The binder, a 76-residue miniprotein, covered a surface made of β-strands, their adjoining loops and one face of a helix near the target's N-terminus. The target was a TubC N-terminal docking domain-containing protein from Halobacillus, or possibly one domain of it. All structures and effects on binding were computed rather than measured, and may be mistaken.

Target sequence: MSAGEIIRLVENEGCSLEAMNGRLKITQGERLDPSLVEWVKKNKAEIVAVLNRDKEAQGIGFLVGLYGSIYMQSLGKRSHVYLEDMSEWWELRRETYTETASYSKILAKGTFPDVLQRASSYFNYIKGVSA

Starting binder: MVDAVLKVNPFSVKVYFRSEKAKEKFLKKIKSGKKLIKFLKKLGVENYTLEEDEYIITLRSSNIKFDAKVLELTLD

Predicted structure:
Amino acid sequence: MSAGEIIRLVENEGCSLEAMNGRLKITQGERLDPSLVEWVKKNKAEIVAVLNRDKEAQGIGFLVGLYGSIYMQSLGKRSHVYLEDMSEWWELRRETYTETASYSKILAKGTFPDVLQRASSYFNYIKGVSA
Amino acid sequence: MVDAVLKVNPFSVKVYFRSEKAKEKFLKKIKSGKKLIKFLKKLGVENYTLEEDEYIITLRSSNIKFDAKVLELTLD
């Protein structure tokens, strides 16, 4: 069971997970089934890593589509940018639309930190050119 | 609390849910919830087909006139 799956199961019970200073808090955690609490405890480090990754992506302007795996943002009226876990690498990808078709381009591949930095640079470049 | 993130393009609205309960709430409200139905109509989503996956719903329509957008959704 992945960390993202555990986070979604916690959310499904009306609870939530927060990472703070390497500690993990389950909001309304008394409501969770004991077996799910055990899974959270066993996977604490990976869950904290996913939550921190989500925060990093949000910090440069992405919205979280799927926990720890898909982040999205719009560019102008005709494009979206995706930051996605492809299992063996992370991908930064742009989709651009016409009225009848979509076009996809891979802007970067690599580790999450490298691809996130490329996304940040790309967003700053686009904003600078549009200014 | 955020229930989902919507991705809007000219051909579809794809909805990424935080939980199974959020998806179930969306499915109920798309049939009878006036707020959600009005919101989707503003996006141009009126005559659509619905595709369901584990944590994703795709509404496909040829009438979407909204700009490409990613936005958060909270269901009442």
């Amino acid at each position: 069971m992945s960390a993202g799956e555990i986070i979604r199961l916690v959310e499904n019970e009306g609870c939530s997970l927060e990472a703070m200073n390497g500690r993990l808090k389950i909001t309304q955690g008394e409501r969770l089934d004991p077996s799910l609490v055990e899974w959270v405890k066993k996977n604490k480090a990976e869950i904290v890593a996913v939550l921190n990754r989500d925060k990093e992506a949000q910090g440069i302007g992405f919205l979280v589509g799927l926990y720890g795996s898909i982040y999205m943002q719009s560019l102008g009226k005709r494009s979206h940018v995706y930051l996605e876990d492809m299992s063996e690498w992370w991908e930064l990808r742009r989709e651009t639309y016409t009225e009848t078709a979509s076009y996809s381009k891979i802007l970067a591949k690599g580790t999450f930190p490298d691809v996130l930095q490329r996304a940040s640079s790309y967003f700053n470049y686009i904003k600078g050119v549009s200014a | 609390m955020v229930d989902a993130v919507l991705k809007v393009n000219p051909f579809s609205v794809k909805v990424y849910f935080r939980s199974e309960k959020a998806k179930e709430k969306f499915l109920k409200k798309i049939k009878s919830g006036k707020k959600l139905i009005k919101f989707l109509k503003k996006l141009g989503v009126e005559n659509y087909t619905l595709e369901e996956d584990e944590y994703i719903i795709t509404l496909r329509s040829s009438n979407i006139k909204f700009d490409a957008k990613v936005l958060e959704l909270t269901l009442d």

Each mutant was made from and compared with the reference, the best design so far. Throughout, mutated residues belong to the binder and the residues they contact to the target.

The first mutant combined K7->P and L43->Y. K7, in the first strand, lay against target M72, H80 and Y82 and hydrogen-bonded to Y82; helical L43 made no lasting contact. The mutant ranked far worse and could not be placed reliably on the target. Proline lacks a backbone NH and may have disrupted the strand.

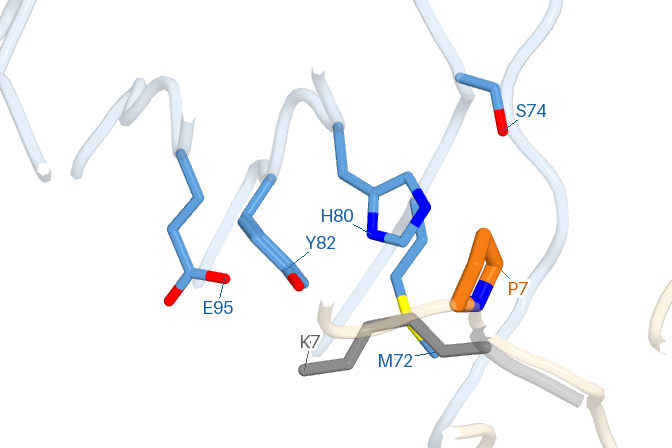
K7->P beside target M72, H80 and Y82, with the old side chain gray, the new one orange and target residues blue. Here and below, any dashes link polar atoms that lie close in one sampled model; the text goes by what most predictions agree on, which may be fewer bonds.

K21->V altered a first-helix lysine hydrogen-bonded to target N12, and K69->H a fifth-strand residue whose backbone bonded to H80. Predicted affinity fell. V21 still touched N12 and H69 grazed S74 and H80, but the hydrogen bonds were gone at both sites, a plausible cause.

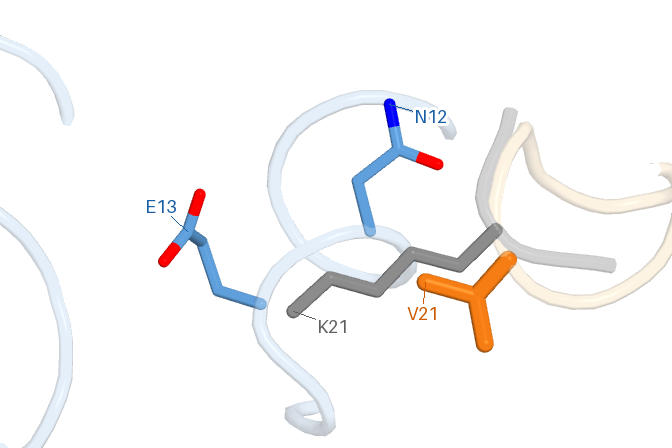
K21->V near target N12 and E13.

Y16->T was paired with A68->S. Y16, in the second strand, covered target G65, L66 and M72. Loop residue A68 shared a backbone hydrogen bond with K77 and nestled against R78, H80 and Y97. The pair was computed to be highly unfavorable, leaving the binding mode uncertain. Threonine may have been too short to replace the ring.

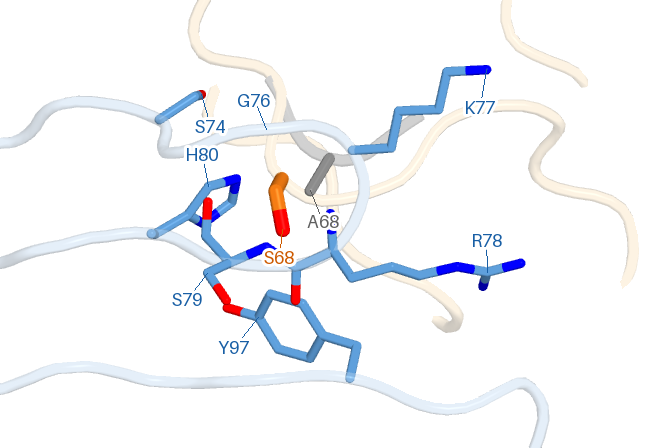
A68->S among target K77, R78, H80 and Y97.

Y16->Q replaced the same ring, while K21->L replaced the lysine bonded to target N12. Predicted affinity fell sharply, and no dependable complex emerged. A flexible, polar glutamine probably suited the nonpolar L66 and M72 poorly, though its effect was not isolated.

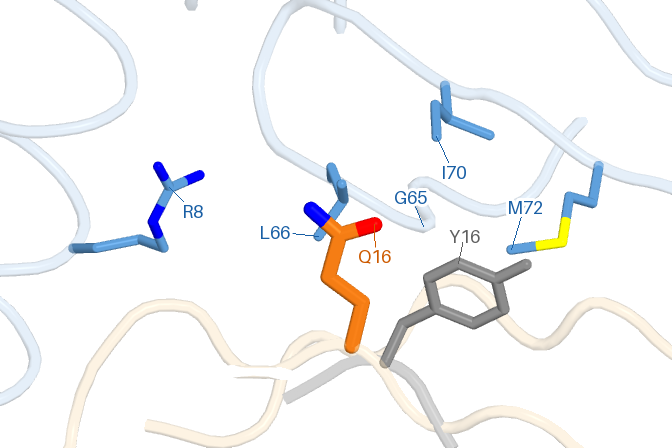
Y16->Q near target G65, L66 and M72.

K7->H, S61->D and V70->F came together. K7 bonded to target Y82, and loop residue S61 had no steady partner. V70, in the fifth strand, sat among L63, M72, Q73 and H80, its backbone bonded to S74. This mutant ranked far worse, with no convincing placement. Phenylalanine may have overfilled the valine's niche.

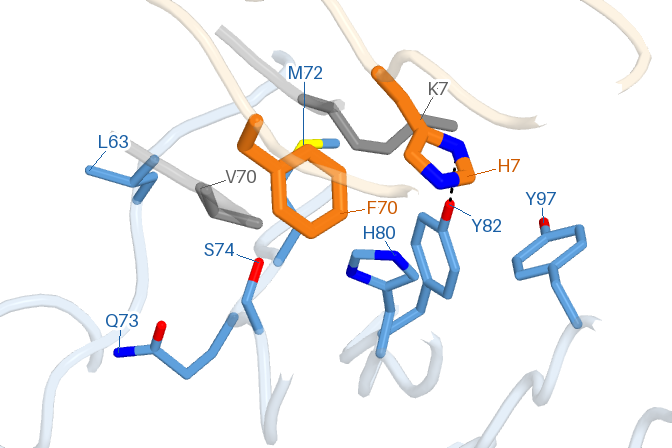
V70->F and K7->H with target L63, M72, H80 and Y82.

Y55->F removed the hydroxyl from a loop tyrosine resting on target R8, and A68->I enlarged the alanine bonded to K77. The change was computed to be unfavorable. F55 stayed on R8, and I68 kept its neighbors but lost the backbone bond. Its bulk may have shifted the loop, and new bonds from binder N9 and D67 apparently did not compensate.

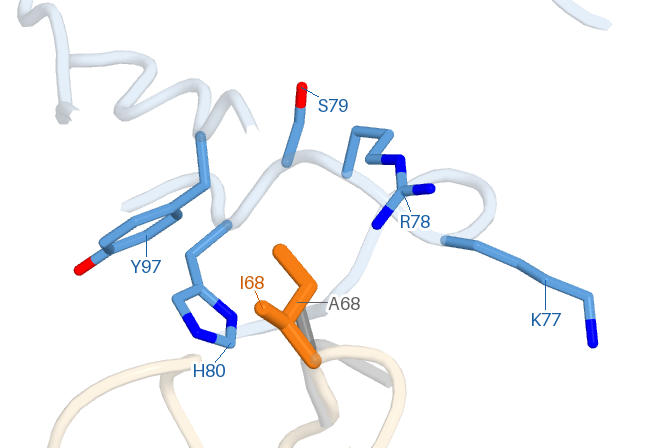
A68->I beside target K77, R78, H80 and Y97.

In the next mutant, K7->H was joined by V8->T and E72->Q. All three sat in strands, where K7 bonded to target Y82, the V8 backbone bonded to H80, and E72 touched L63. Predicted affinity dropped steeply. The modelled complex was too uncertain to reveal why.

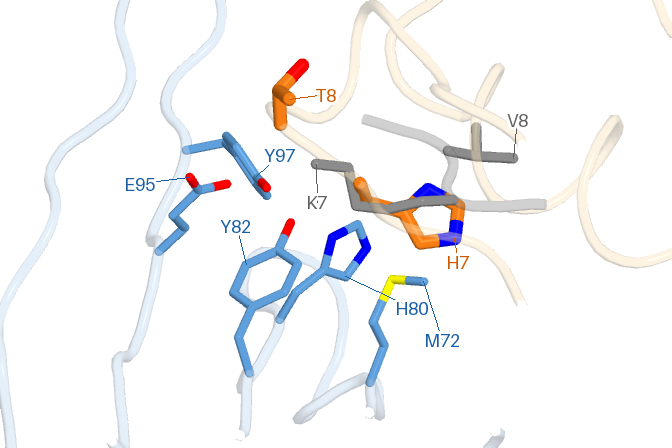
K7->H and V8->T near target H80, Y82 and Y97.

F11->I changed a loop residue lying across target E99, T100 and A101. It came with L50->I, away from the interface in the third strand, and V70->P, at the valine bonded to S74. The combination ranked far worse and found no clear seat. Strand distortion by proline and loss of the aromatic ring were both possible causes.

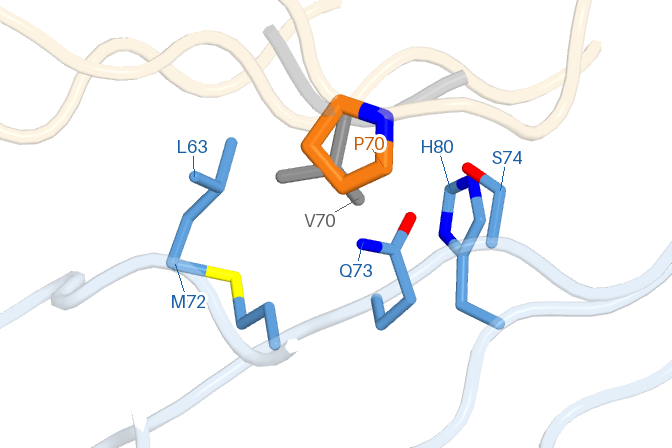
V70->P among target L63, M72, S74 and H80.

Y16->F and V70->Y altered two residues that both touched target M72. They were computed to be strongly unfavorable, with no trustworthy binding geometry. A ring at position 70 may again have caused crowding, so the value of the Y16 hydroxyl remained unknown.

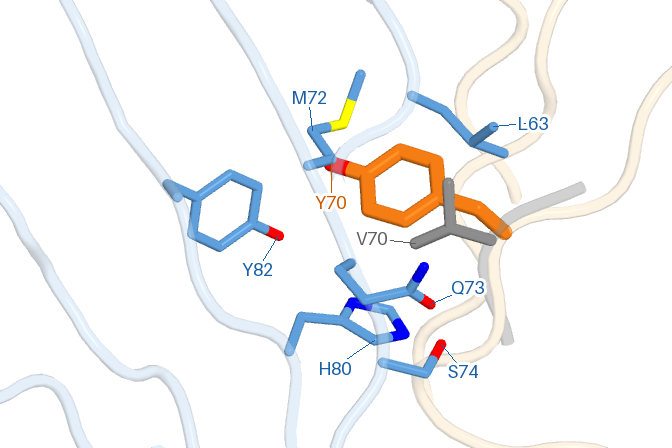
V70->Y beside target L63, M72, Q73 and H80.

R18->N and E20->V followed. Loop residue R18 bonded to the backbone of target V64 and leaned on Y67, while the backbone of E20, in the first helix, bonded to N12. The mutant ranked worse. N18 lay against R8 instead and V20 had no stable contact, suggesting that two useful anchors had been lost.

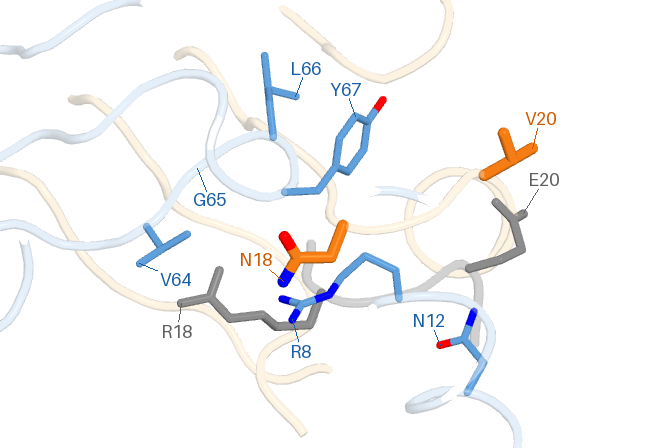
R18->N and E20->V with target R8, N12, V64 and Y67.

Y16->W, R18->L and Y55->W changed residues touching target L66, V64 and R8, respectively. Predicted affinity fell greatly, and the binder's position was unresolved. The tryptophans may have been too large, and a leucine side chain could not have donated the hydrogen bond to V64.

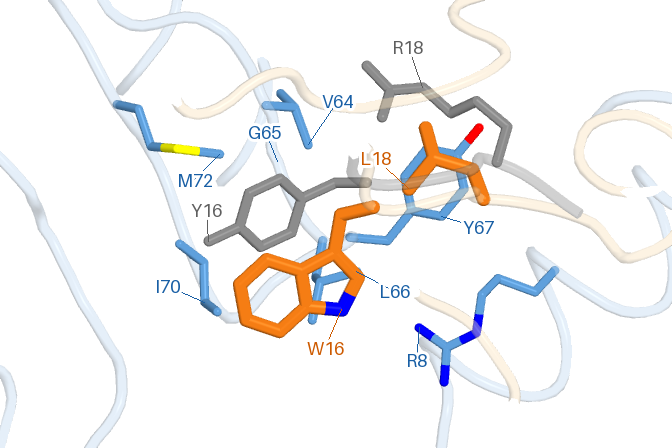
Y16->W and R18->L near target V64, L66, Y67 and M72.

E20->K and A68->S affected residues whose backbones bonded to target N12 and K77, respectively. The pair ranked far worse, without a credible complex. Lysine may have been repelled by nearby target R8, or serine may have fitted the alanine's snug site poorly.

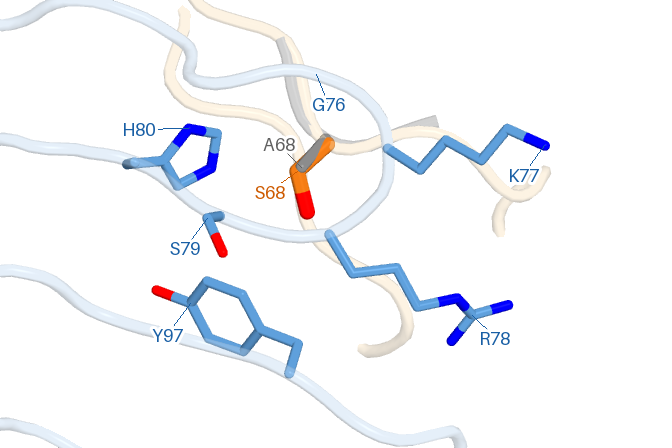
A68->S with target K77, R78, H80 and Y97.

Y16->M replaced the ring over target L66 and M72, and R18->Q the arginine reaching V64. These were computed to be very unfavorable, and no binding mode stood out. Losing a flat packing surface, a long cationic side chain, or both could have been responsible.

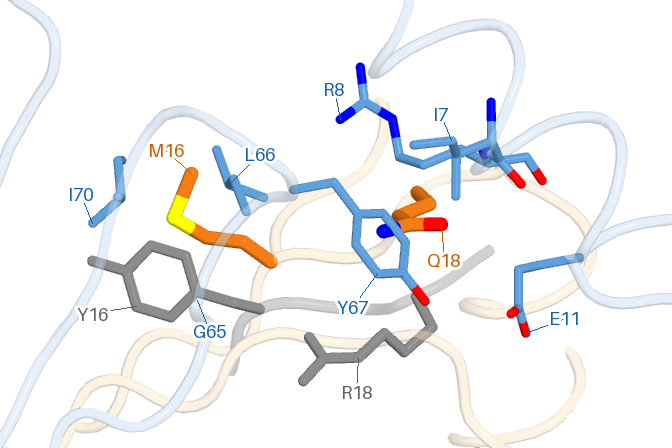
Y16->M and R18->Q near target R8, G65, L66 and Y67.

K7->M, S19->G and K21->L removed the lysine bonded to target Y82, a loop serine touching E11 and N12, and the lysine bonded to N12. Predicted affinity was essentially unchanged, and the reference stayed. M7 kept the packing without the hydrogen bond, the G19 backbone bonded to Y67, and L21 only brushed N12. Gains such as a salt bridge from binder E20 to target R8 may have offset the losses.

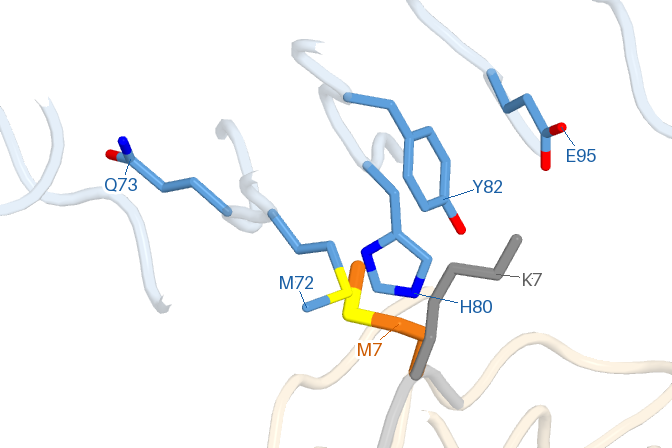
K7->M beside target M72, H80 and Y82.

M1->K and L50->I, at positions lacking steady contacts, accompanied R18->K, at the arginine touching target V64 and Y67. This mutant ranked better and became the reference. K18 preserved the bond to the V64 backbone and the contact with Y67, K1 skimmed G14, and I50 stayed off the interface. These small differences did not explain the gain.

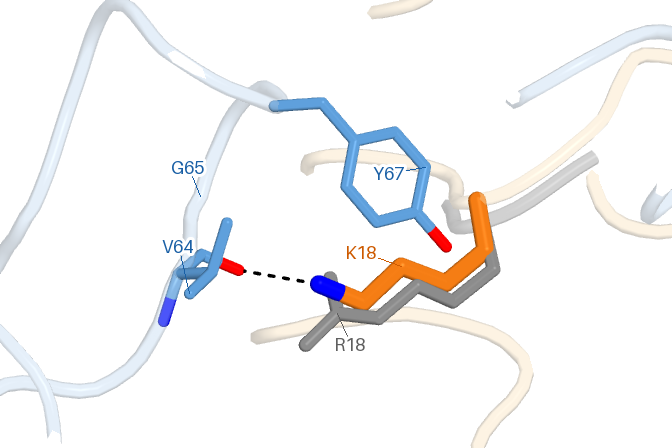
R18->K with target V64, G65 and Y67.

I57->V and R60->K altered fourth-strand residues with no persistent target contact. The mutant ranked about level with the reference and was not kept. Neither new residue engaged the target, as might be expected of conservative changes outside the interface.

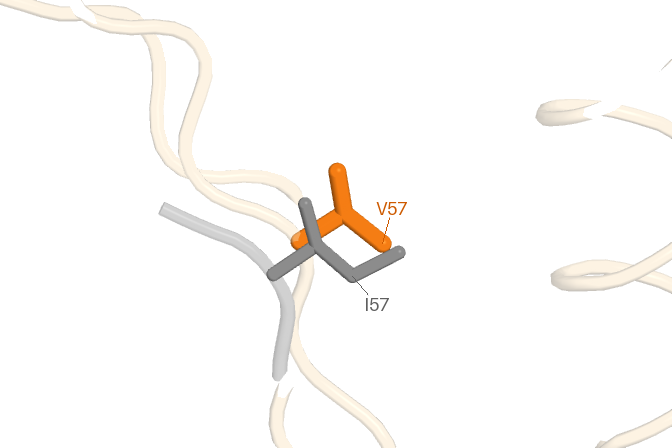
I57->V, with no target residue close enough to draw.

K7->A shortened the lysine that touched target H80 and bonded to Y82, while L71->I changed a fifth-strand residue at the edge of L63. Predicted affinity rose, and both mutations were carried forward. A7 only lightly touched M72, H80 and Y82, and I71 remained marginal. The lysine's bond was evidently dispensable. The contacts gave no reason for the gain, though β-branched isoleucine may have steadied its strand.

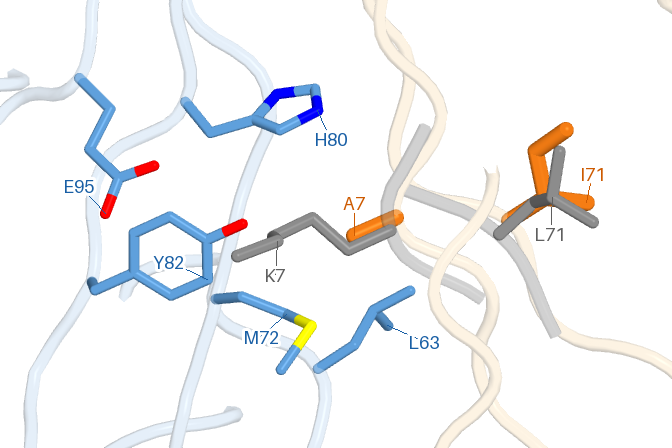
K7->A and L71->I near target L63, M72, H80 and Y82.

E20->D shortened the acidic residue whose backbone bonded to target N12, and F66->A trimmed a loop residue with no regular partner. The pair was computed to be favorable and entered the reference. D20 kept the bond and added a salt bridge to R8; the backbone of binder F17 also bonded to R8, and binder Y55 reached L66. The shorter acid may have positioned R8 well, although F66->A could also have contributed.

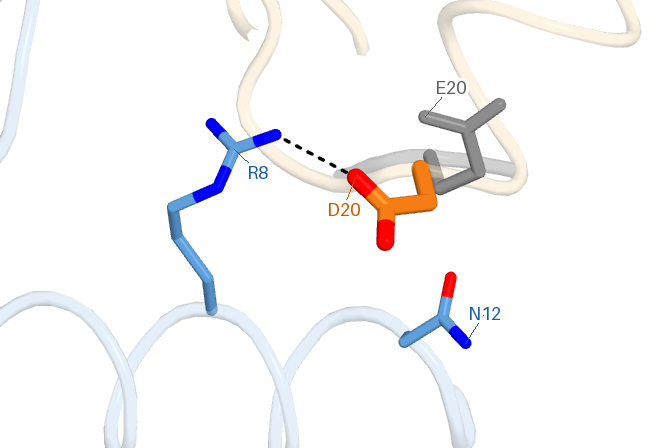
E20->D beside target R8 and N12.

P10->M, K18->Y and Y55->K all fell in loops. P10 rested on target Y97, K18 engaged V64 and Y67, and Y55 now bonded to E5 while touching R8 and L66. The mutant ranked far worse. M10 moved to T98 and E99, Y18 kept the V64 bond but left Y67, and K55 retained only L66. Lost packing and a positive charge near R8 were plausible causes.

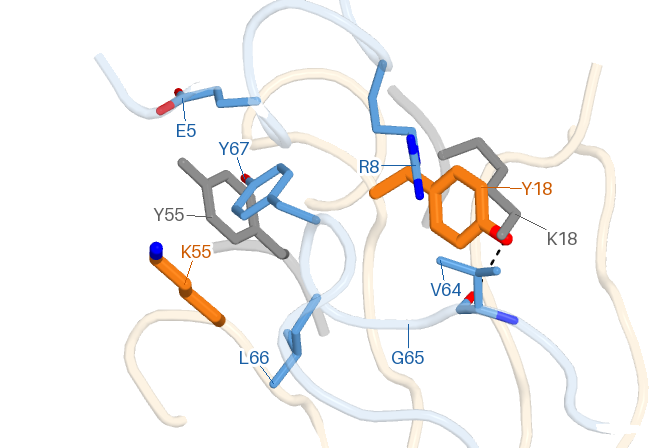
K18->Y and Y55->K with target E5, R8, V64, L66 and Y67.

The best design carried M1->K, K7->A, R18->K, E20->D, L50->I, F66->A and L71->I. It ranked far better than the start, and its confidently modelled interface also included a salt bridge from binder K1 to target E11.

Final binder: KVDAVLAVNPFSVKVYFKSDKAKEKFLKKIKSGKKLIKFLKKLGVENYTIEEDEYIITLRSSNIKADAKVIELTLD

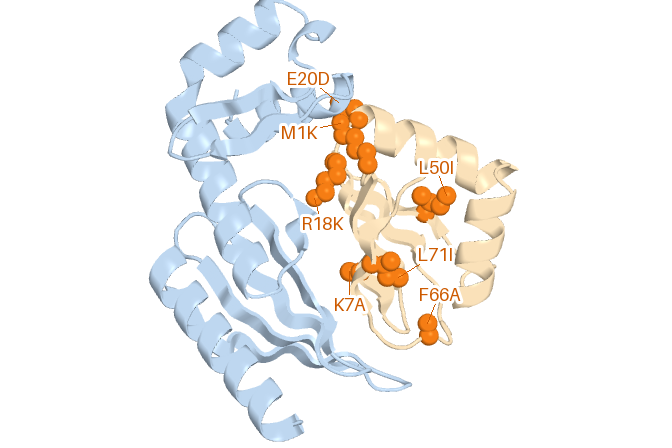
The final complex, with the target pale blue, the binder pale orange and side chains that differ from the start as orange spheres.

Since mutations always came in groups, the preferences of single positions remained inferences. On the target's strands and neighboring loops, the predictions favored close, uncrowded packing: binder Y16 over L66 and M72, a compact V70 between L63 and H80, and a small A68 that allowed the backbone bond to K77. Binder P10 and F11 extended this cover across target Y97 to S102, while position 7 needed no long side chain.

Toward the target's helix, the predictions favored polar partners: lysine at binder position 18 for the V64 backbone, aspartate at 20 for R8, a hydrogen-bonding residue at 21 for N12, and tyrosine at 55 for E5 and R8. They argued against proline in the contacting strands, larger residues at 68 or 70, replacement of Y16, and added positive charge at 20 or 55, beside target R8.